# Antibody mutations at the interface with a Cryobacterium DNA-binding protein

The target was a DNA-binding protein from an unclassified Cryobacterium, possibly a single domain of it. Its site combined a helix face, a short strand and a loop with exposed backbone.

Target sequence: MRTYNGPRALTPAEVAEKTGFAAQTLANWRGLGKGPAFYKVGRLVRYDEVILDAWIAELRGGPTPKPHKNPTTPHN

Starting antibody Fv: VH: EVQLVESGGGLVQPGGSLRLSCAASGFDLELQYIHWVRQAPGKGLEWVAATLAKLGDTTYADSVKGRFTISADTSKNTAYLQMNSLRAEDTAVYYCARAPPLFNNLLAYWGQGTLVTVSS VL: DIQMTQSPSSLSASVGDRVTITCRASQSINDDLAWYQQKPGKAPKLLIYSASTLQSGVPSRFSGSRSGTDFTLTISSLQPEDFATYYCQQYNSGTTFGQGTKVEIK

Here is the predicted structure of the unmutated complex.
Amino acid sequence: MRTYNGPRALTPAEVAEKTGFAAQTLANWRGLGKGPAFYKVGRLVRYDEVILDAWIAELRGGPTPKPHKNPTTPHN
Amino acid sequence: EVQLVESGGGLVQPGGSLRLSCAASGFDLELQYIHWVRQAPGKGLEWVAATLAKLGDTTYADSVKGRFTISADTSKNTAYLQMNSLRAEDTAVYYCARAPPLFNNLLAYWGQGTLVTVSS
Amino acid sequence: DIQMTQSPSSLSASVGDRVTITCRASQSINDDLAWYQQKPGKAPKLLIYSASTLQSGVPSRFSGSRSGTDFTLTISSLQPEDFATYYCQQYNSGTTFGQGTKVEIK
Repeated sequence: MRTYNGPRALTPAEVAEKTGFAAQTLANWRGLGKGPAFYKVGRLVRYDEVILDAWIAELRGGPTPKPHKNPTTPHN
Repeated sequence: EVQLVESGGGLVQPGGSLRLSCAASGFDLELQYIHWVRQAPGKGLEWVAATLAKLGDTTYADSVKGRFTISADTSKNTAYLQMNSLRAEDTAVYYCARAPPLFNNLLAYWGQGTLVTVSS
Repeated sequence: DIQMTQSPSSLSASVGDRVTITCRASQSINDDLAWYQQKPGKAPKLLIYSASTLQSGVPSRFSGSRSGTDFTLTISSLQPEDFATYYCQQYNSGTTFGQGTKVEIK
């Protein structure tokens, strides 16, 4: 069949493979309101790949803003 | 640089409606949890609502459920808070805020706020 | 729902004083507590998260600590720019703010 060209829903195992975090770490984070945003289809946990990629980029210091530029700067 | 700018505040009669905007720059708004927090004059901070627009994950405080609705326009990188059936106790400065990556409910980035006054 | 009880409601202090503000959570929130500073007409500014971690750019005179469900913000030597209102916030389950502590010039 043809390749799809949109974002996909990832399982916790796929997120673990993609990020290098253990699946148990991801599960603990879900219970603590931490880590990448997720949703459920019934009992199944899924992650939106576009949201996950943005999360990875900010966590690893990609194009996201630096902390010293937070709103405390008076000239903002 | 992450920035959030609220607008759309003003004077409105009880029972009226108003739409607030939260314009974001430096990140894709639909991919982050966006929160609304309000502060009545001389009072403390009260959480109002949150959304992750791409997933439709939206929650509201009990005090505003059924009256307030969050939406987003991805082409403008802007979230909206539609406020209907306004009451005097909704008078407040309304802030939008964003969490950092690891903590979904920690409010690291804030806008400047917009004042809503509900008065006869 | 998690309730945050903040005390005192206000205090008066002089430049150079040591100031202590407390929050108590109605149930365990682990270290998921933040402290914010707010000056009149301005948005809140994050000072401390994870109970004791200083946000980047925040002066080292600010510190936070936890004992069980009791959390403390300390300003070791109050400066003129520290006169403000301070809020605690739990982020363990949803978001709940304490009621605020106004620090005024004596």

The structures and binding outcomes described here all came from computational prediction, and none was measured. Numbering runs sequentially along each chain, without an antibody scheme. Antibody residues are labelled VH or VL, and unlabelled residues belong to the target.

## The VH loops along the helix face

In trial 1, VH F27E was predicted to weaken binding relative to the starting design. VH Phe27, in CDR-H1, had only grazed Glu58, and the mutant could not be placed reliably. A carboxylate may have repelled Glu58, or the loop may have needed the aromatic ring to hold its shape.

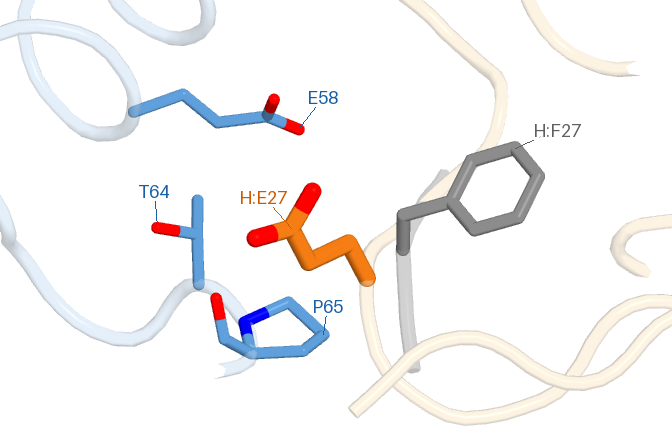
VH F27E overlaid on the earlier pose near Glu58, Thr64 and Pro65, with the old side chain gray, the new one orange and target residues blue. In every panel, a dashed line is a polar contact in that particular model; the text follows the consensus of the predictions, so the two can differ.

Trial 2, VH L52P, was likely detrimental to binding. VH Leu52 in CDR-H2 had rested against Ile51, whereas the proline variant had no dependable pose. Proline offers less hydrophobic reach and restricts the backbone, and either could have been responsible.

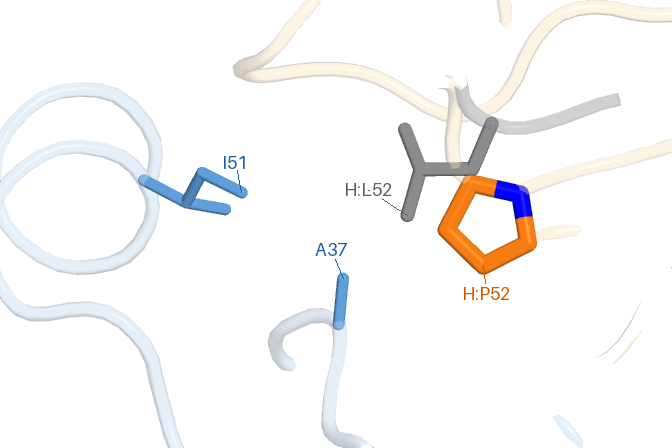
VH L52P beside Ala37 and Ile51.

Trial 3 combined VH G26V, L55Y and N104S, and lowered predicted affinity against the same baseline. VH Leu55 had covered Ala37, Tyr39 and Ile51, VH Asn104 had hydrogen-bonded to the Gly33 backbone, and VH Gly26 had no stable contact. Crowding the hydrophobic patch or shortening a hydrogen-bonding side chain could have hurt, but the new pose was uncertain and no single mutation could be blamed.

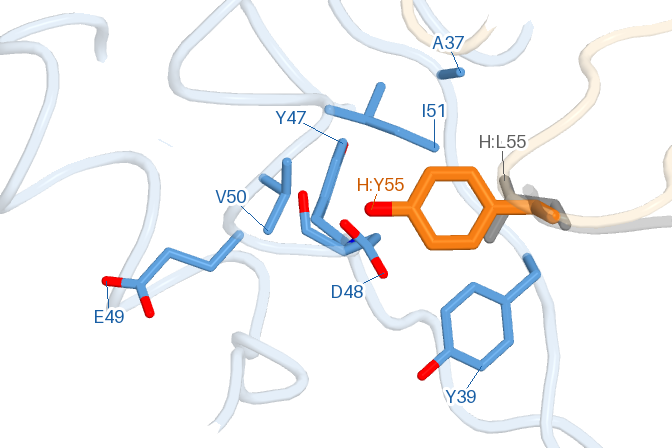
VH L55Y overlaid on the earlier pose near Ala37, Tyr39 and Ile51.

In trial 4, VH P101K weakened modelled binding, so the starting design stayed in place. VH Pro101 in CDR-H3 had nestled against Trp55 and Glu58, with a backbone hydrogen bond to Trp55. Lysine gave no trustworthy pose despite the nearby acid, suggesting that a compact, rigid ring mattered more here than a complementary charge.

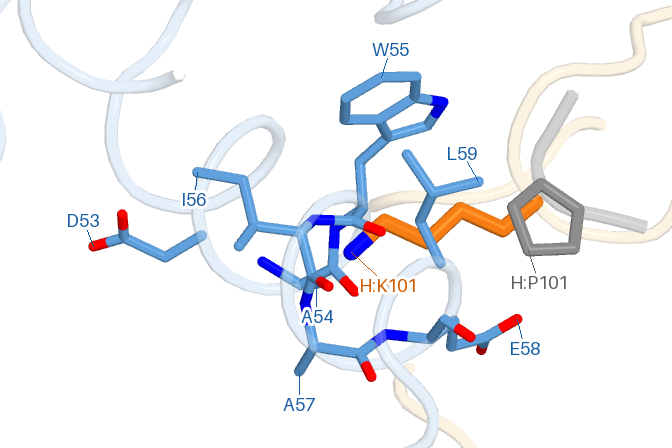
VH P101K overlaid on the earlier pose near Trp55, Glu58 and Leu59.

Trial 5, VH K54R, was predicted to be strongly beneficial and became the best design so far. In CDR-H2, lysine and arginine both formed a salt bridge with Asp48 and lay against Val50 and Ile51, so the contacts alone did not explain the gain. The pose shifted, and arginine's flat guanidinium group may have met the carboxylate with better geometry.

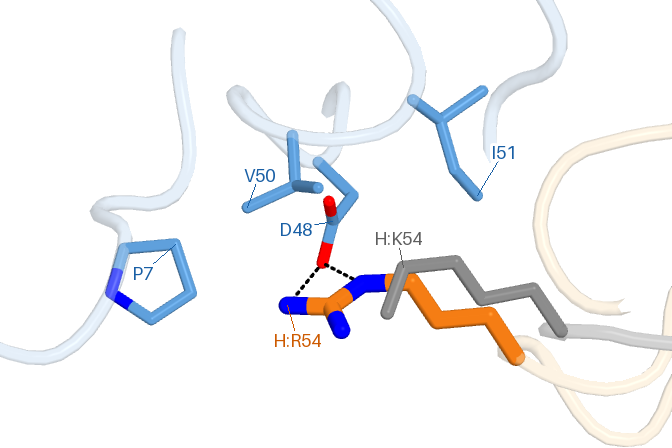
VH K54R among Pro7, Asp48, Val50 and Ile51.

With that design as the baseline, VH P101V in trial 6 sharply lowered predicted affinity. Valine still touched Trp55 and Glu58, but the backbone hydrogen bond switched from Trp55 to Glu58. The antibody also moved, and VH Tyr33 lost Ala37. Taken with the lysine result, this suggested that proline set a loop shape that hydrophobicity alone could not supply.

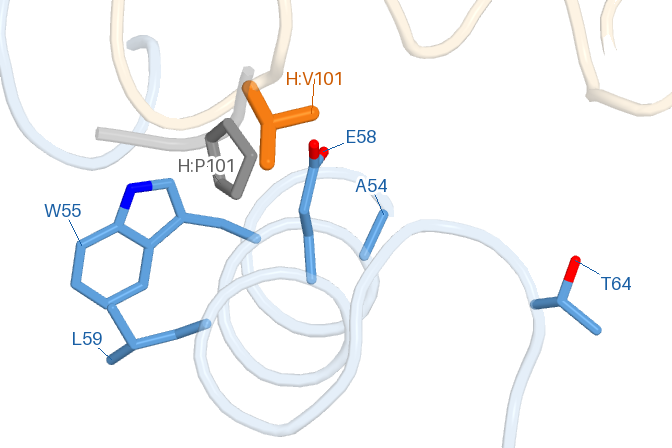
VH P101V beside Trp55, Glu58 and Leu59.

## CDR-H3, the target loop and the acidic edge

In trial 7, VH N105R had essentially no effect on predicted binding and was not kept. The asparagine had no regular partner, while arginine reached the Leu32 backbone and formed a hydrogen bond. Such a bond may only repay the cost of desolvating and ordering a flexible side chain.

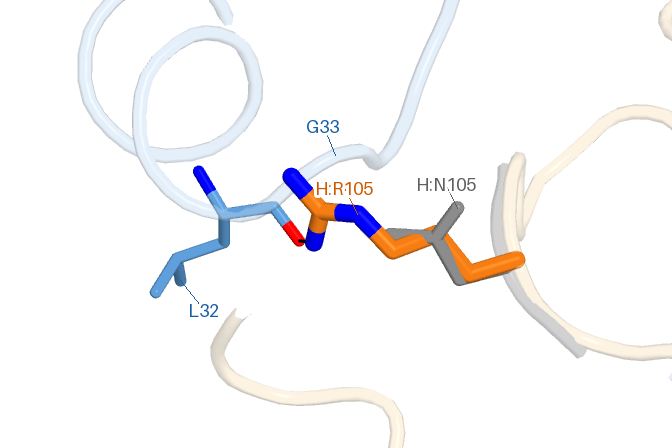
VH N105R near Leu32 and Gly33.

Trial 8, VH L102M, was likely beneficial relative to the best design so far and was carried forward. Both residues made a main-chain hydrogen bond with Gly35. Leucine had leaned on Trp55 and Leu59, whereas methionine settled against Trp29 and Gly35 in an altered pose. Its unbranched chain and polarizable sulfur plausibly fitted these aromatic surroundings better.

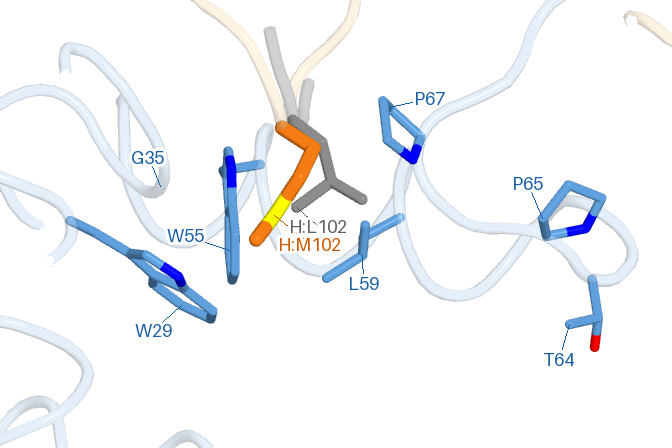
VH L102M among Trp29, Gly35, Trp55 and Leu59.

Against this new baseline, VH R54D in trial 9 greatly lowered computed affinity. Arginine had paired with Asp48 and stretched across Val50 and Ile51, and the aspartate variant found no convincing placement. A short acid would be expected to repel Asp48 and give up the packing that both lysine and arginine had provided.

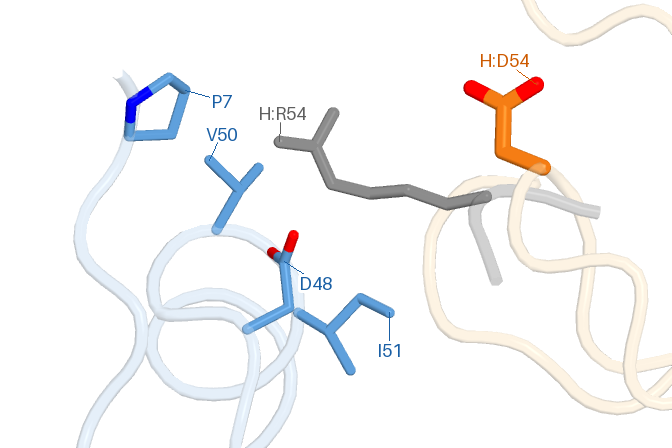
VH R54D overlaid on the earlier pose near Asp48, Val50 and Ile51.

In trial 10, VH M102A was predicted to weaken binding severely. The main-chain bond to Gly35 survived, but the packing against Trp29 and Gly35 disappeared and the pose changed. Since leucine and methionine had each reached a tryptophan, the position apparently needed a sizeable hydrophobic side chain as well as its backbone bond.

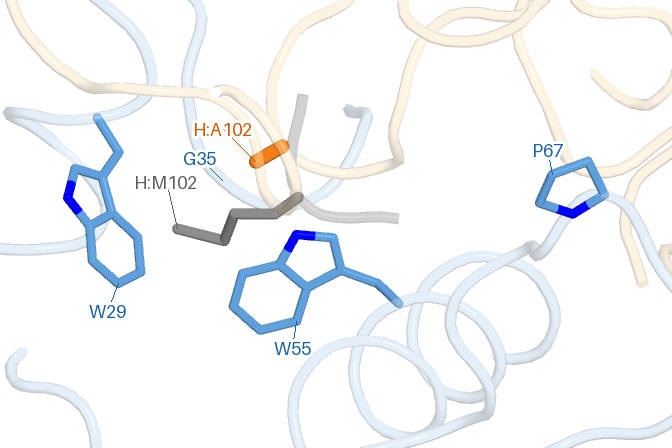
VH M102A near Trp29, Gly35 and Trp55.

Trial 11, VH F103L and N104I with VL Y91E, was likely very detrimental to binding. In a shifted pose, VH Leu103 still lay against Lys34, and neither residue at VL position 91 engaged the target consistently. VH Ile104, however, merely brushed Gly33, where asparagine had hydrogen-bonded through both main chain and side chain. That loss was a plausible cause, although it was never tested alone.

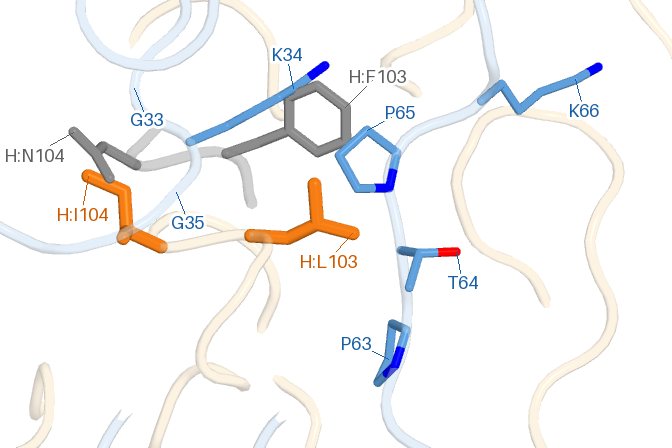
VH F103L and N104I beside Gly33, Lys34 and Gly35.

## The hydrophobic patch and the Lys34 region

Trial 12 brought together VH L31F, VH L55W and VL Y49I, and left predicted affinity far below the best design so far. VH Leu31 had contacted Val50 and Ala54, and VH Leu55 had contacted Tyr39 and Ile51, while the framework residue VL Tyr49 had no lasting contact. No reliable pose emerged. The larger rings may have overfilled the patch, but the mutations could not be judged separately.

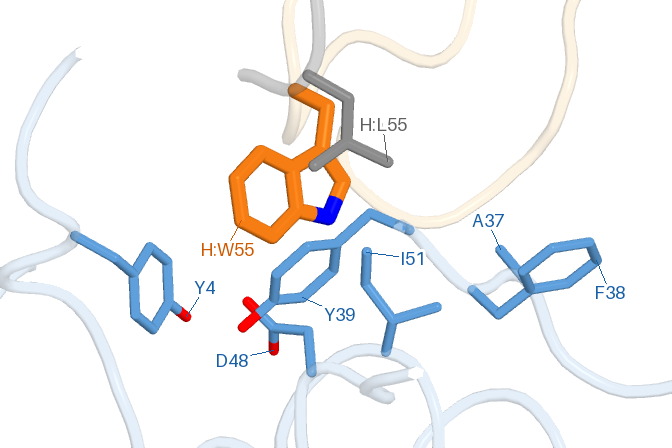
VH L55W near Ala37, Tyr39 and Ile51.

In trial 13, VH F103Y made no appreciable difference to modelled binding and was not adopted. The pose moved, but tyrosine lay against Lys34 as phenylalanine had. Either ring can cover a lysine's aliphatic stem, and the hydroxyl apparently added little.

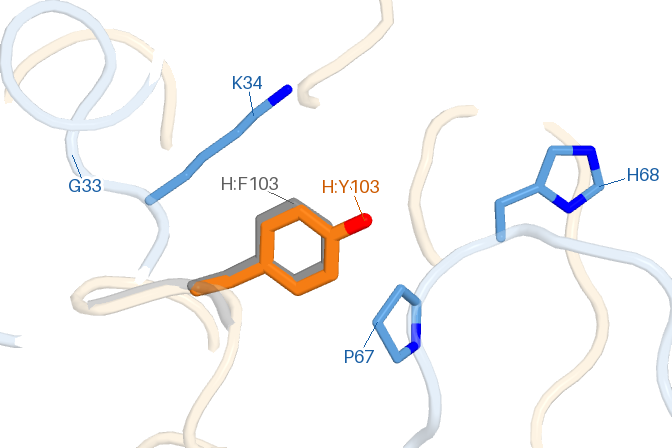
VH F103Y near Gly33 and Lys34, with the earlier antibody overlaid on the new pose.

Trial 14, VH Q32W and N105R with VL N92R, was likely beneficial, and all three mutations entered the best design so far. VH Gln32 had only skimmed Glu58, whereas tryptophan spread over Ala54 and Glu58 as the pose adjusted. VH Arg105 again bonded to the Leu32 backbone. VL Arg92 turned a marginal contact with Leu32 into packing, although it brought a positive charge close to Lys34. Because VH N105R had been neutral in an earlier background, the added packing was an appealing explanation, but the credit belonged to the combination.

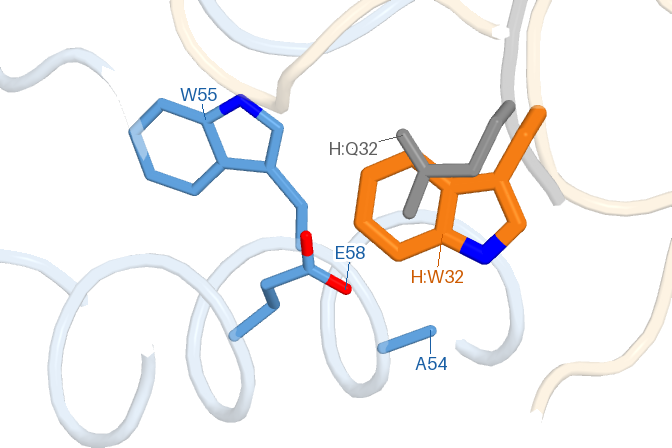
VH Q32W beside Ala54, Trp55 and Glu58.

## The CDR-H3 flanks and the VL rim

With the updated design as the baseline, VH A108M in trial 15 kept predicted affinity level and was not retained. Alanine had no persistent contact, while methionine reached Pro63. VH Pro100 and VL Tyr49 also met Pro63, and VH Met102 met Pro65. These prolines lay in the target's C-terminal stretch, which may have been too mobile to reward extra packing.

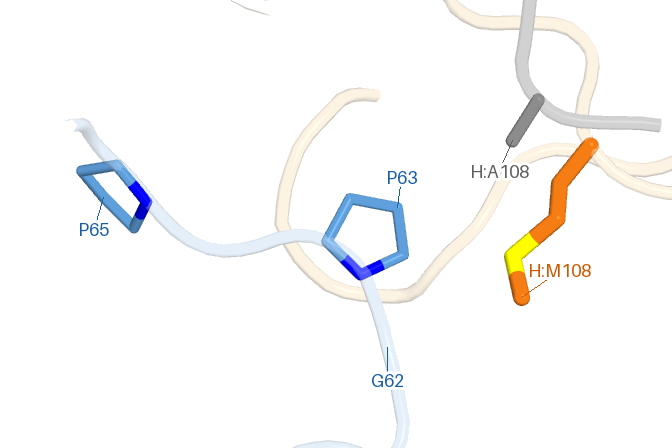
VH A108M near Gly62, Pro63 and Pro65.

In trial 16, VH F103H had no clear effect on computed binding, so phenylalanine stayed. Histidine preserved the Lys34 contact, added Gly33 and hydrogen-bonded to the Leu32 backbone. Elsewhere, VH Trp32 gained Trp55, VH Tyr33 lost Ala37, and VL Arg92 lost both its Leu32 packing and its closeness to Lys34. The gains and losses may have cancelled.

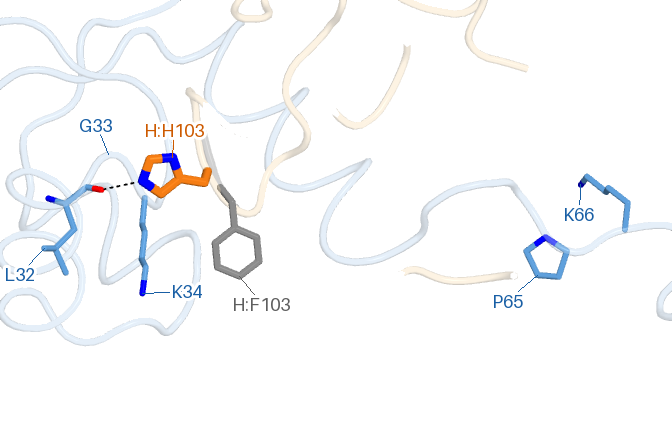
VH F103H beside Leu32, Gly33 and Lys34.

Trial 17, VL Q55R, was likely neutral for binding and was left out. Neither glutamine nor arginine at this CDR-L2 position held a contact with the target, so the added charge presumably had nothing to act on.

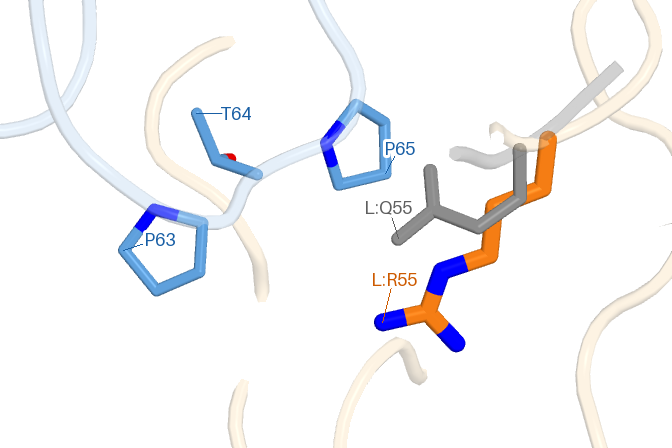
VL Q55R with Pro63, Thr64 and Pro65.

In trial 18, VL Y91R kept expected affinity at about that of the best design so far and was not taken up. The CDR-L3 tyrosine had scarcely reached Leu32, while arginine hydrogen-bonded to the backbones of Leu32 and Gly33, and VH Trp32 gained Trp55. However, VH Arg105 lost its own bond to Leu32, VL Asp32 lost its salt bridge with Lys34, and VH Tyr33 left Ala37. The two arginines may have been competing for the same stretch of backbone.

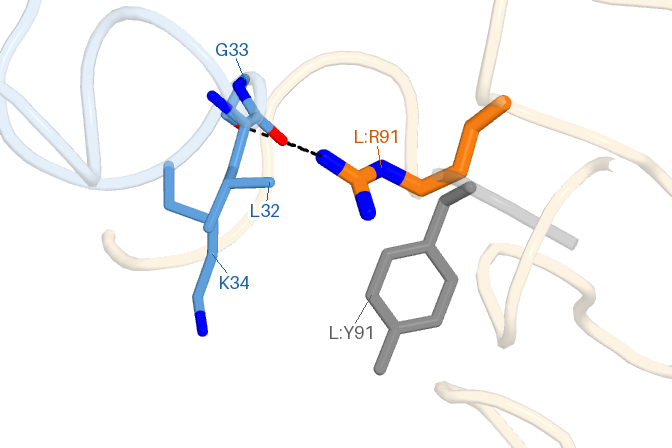
VL Y91R beside Leu32, Gly33 and Lys34.

## The interface as a whole

The overall best design came from trial 14 and carried VH Q32W, K54R, L102M and N105R, plus VL N92R. It was predicted to bind far better than the starting Fv, and its interface was modelled with confidence.

Final sequence: VH: EVQLVESGGGLVQPGGSLRLSCAASGFDLELWYIHWVRQAPGKGLEWVAATLARLGDTTYADSVKGRFTISADTSKNTAYLQMNSLRAEDTAVYYCARAPPMFNRLLAYWGQGTLVTVSS VL: DIQMTQSPSSLSASVGDRVTITCRASQSINDDLAWYQQKPGKAPKLLIYSASTLQSGVPSRFSGSRSGTDFTLTISSLQPEDFATYYCQQYRSGTTFGQGTKVEIK

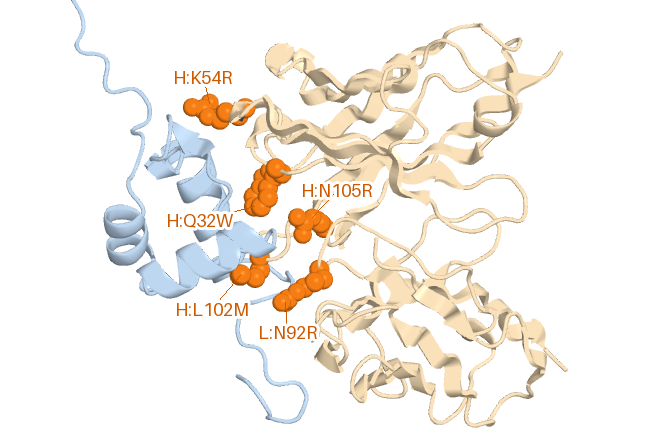
The final complex, with the target pale blue, the antibody pale orange and the mutated side chains shown as orange spheres.

Along the helix and strand, the predictions favored a long positive side chain facing Asp48, with arginine at VH position 54 well ahead of lysine. Leucines at VH positions 31, 52 and 55 covered the patch around Ile51, VH Pro101 fitted against Trp55, and VH Arg98 paired with Glu58.

At the target loop, they favored a long, flexible hydrophobe at VH position 102, methionine being the best tried, and retained VH Asn104 bonded to Gly33 and VL Asp32 paired with Lys34. VH position 103 accepted phenylalanine, tyrosine or histidine. VH Trp32, VH Arg105 and VL Arg92 were favored as a set, while other added contacts at the rim brought no clear gain.

The changes to avoid, according to the predictions, were an acid at VH position 27 or 54, proline at VH 52, lysine or valine at VH 101, and alanine at VH 102. Aromatics in place of the patch leucines and replacements for VH Asn104 also looked unfavorable, although that evidence came only from combined mutations.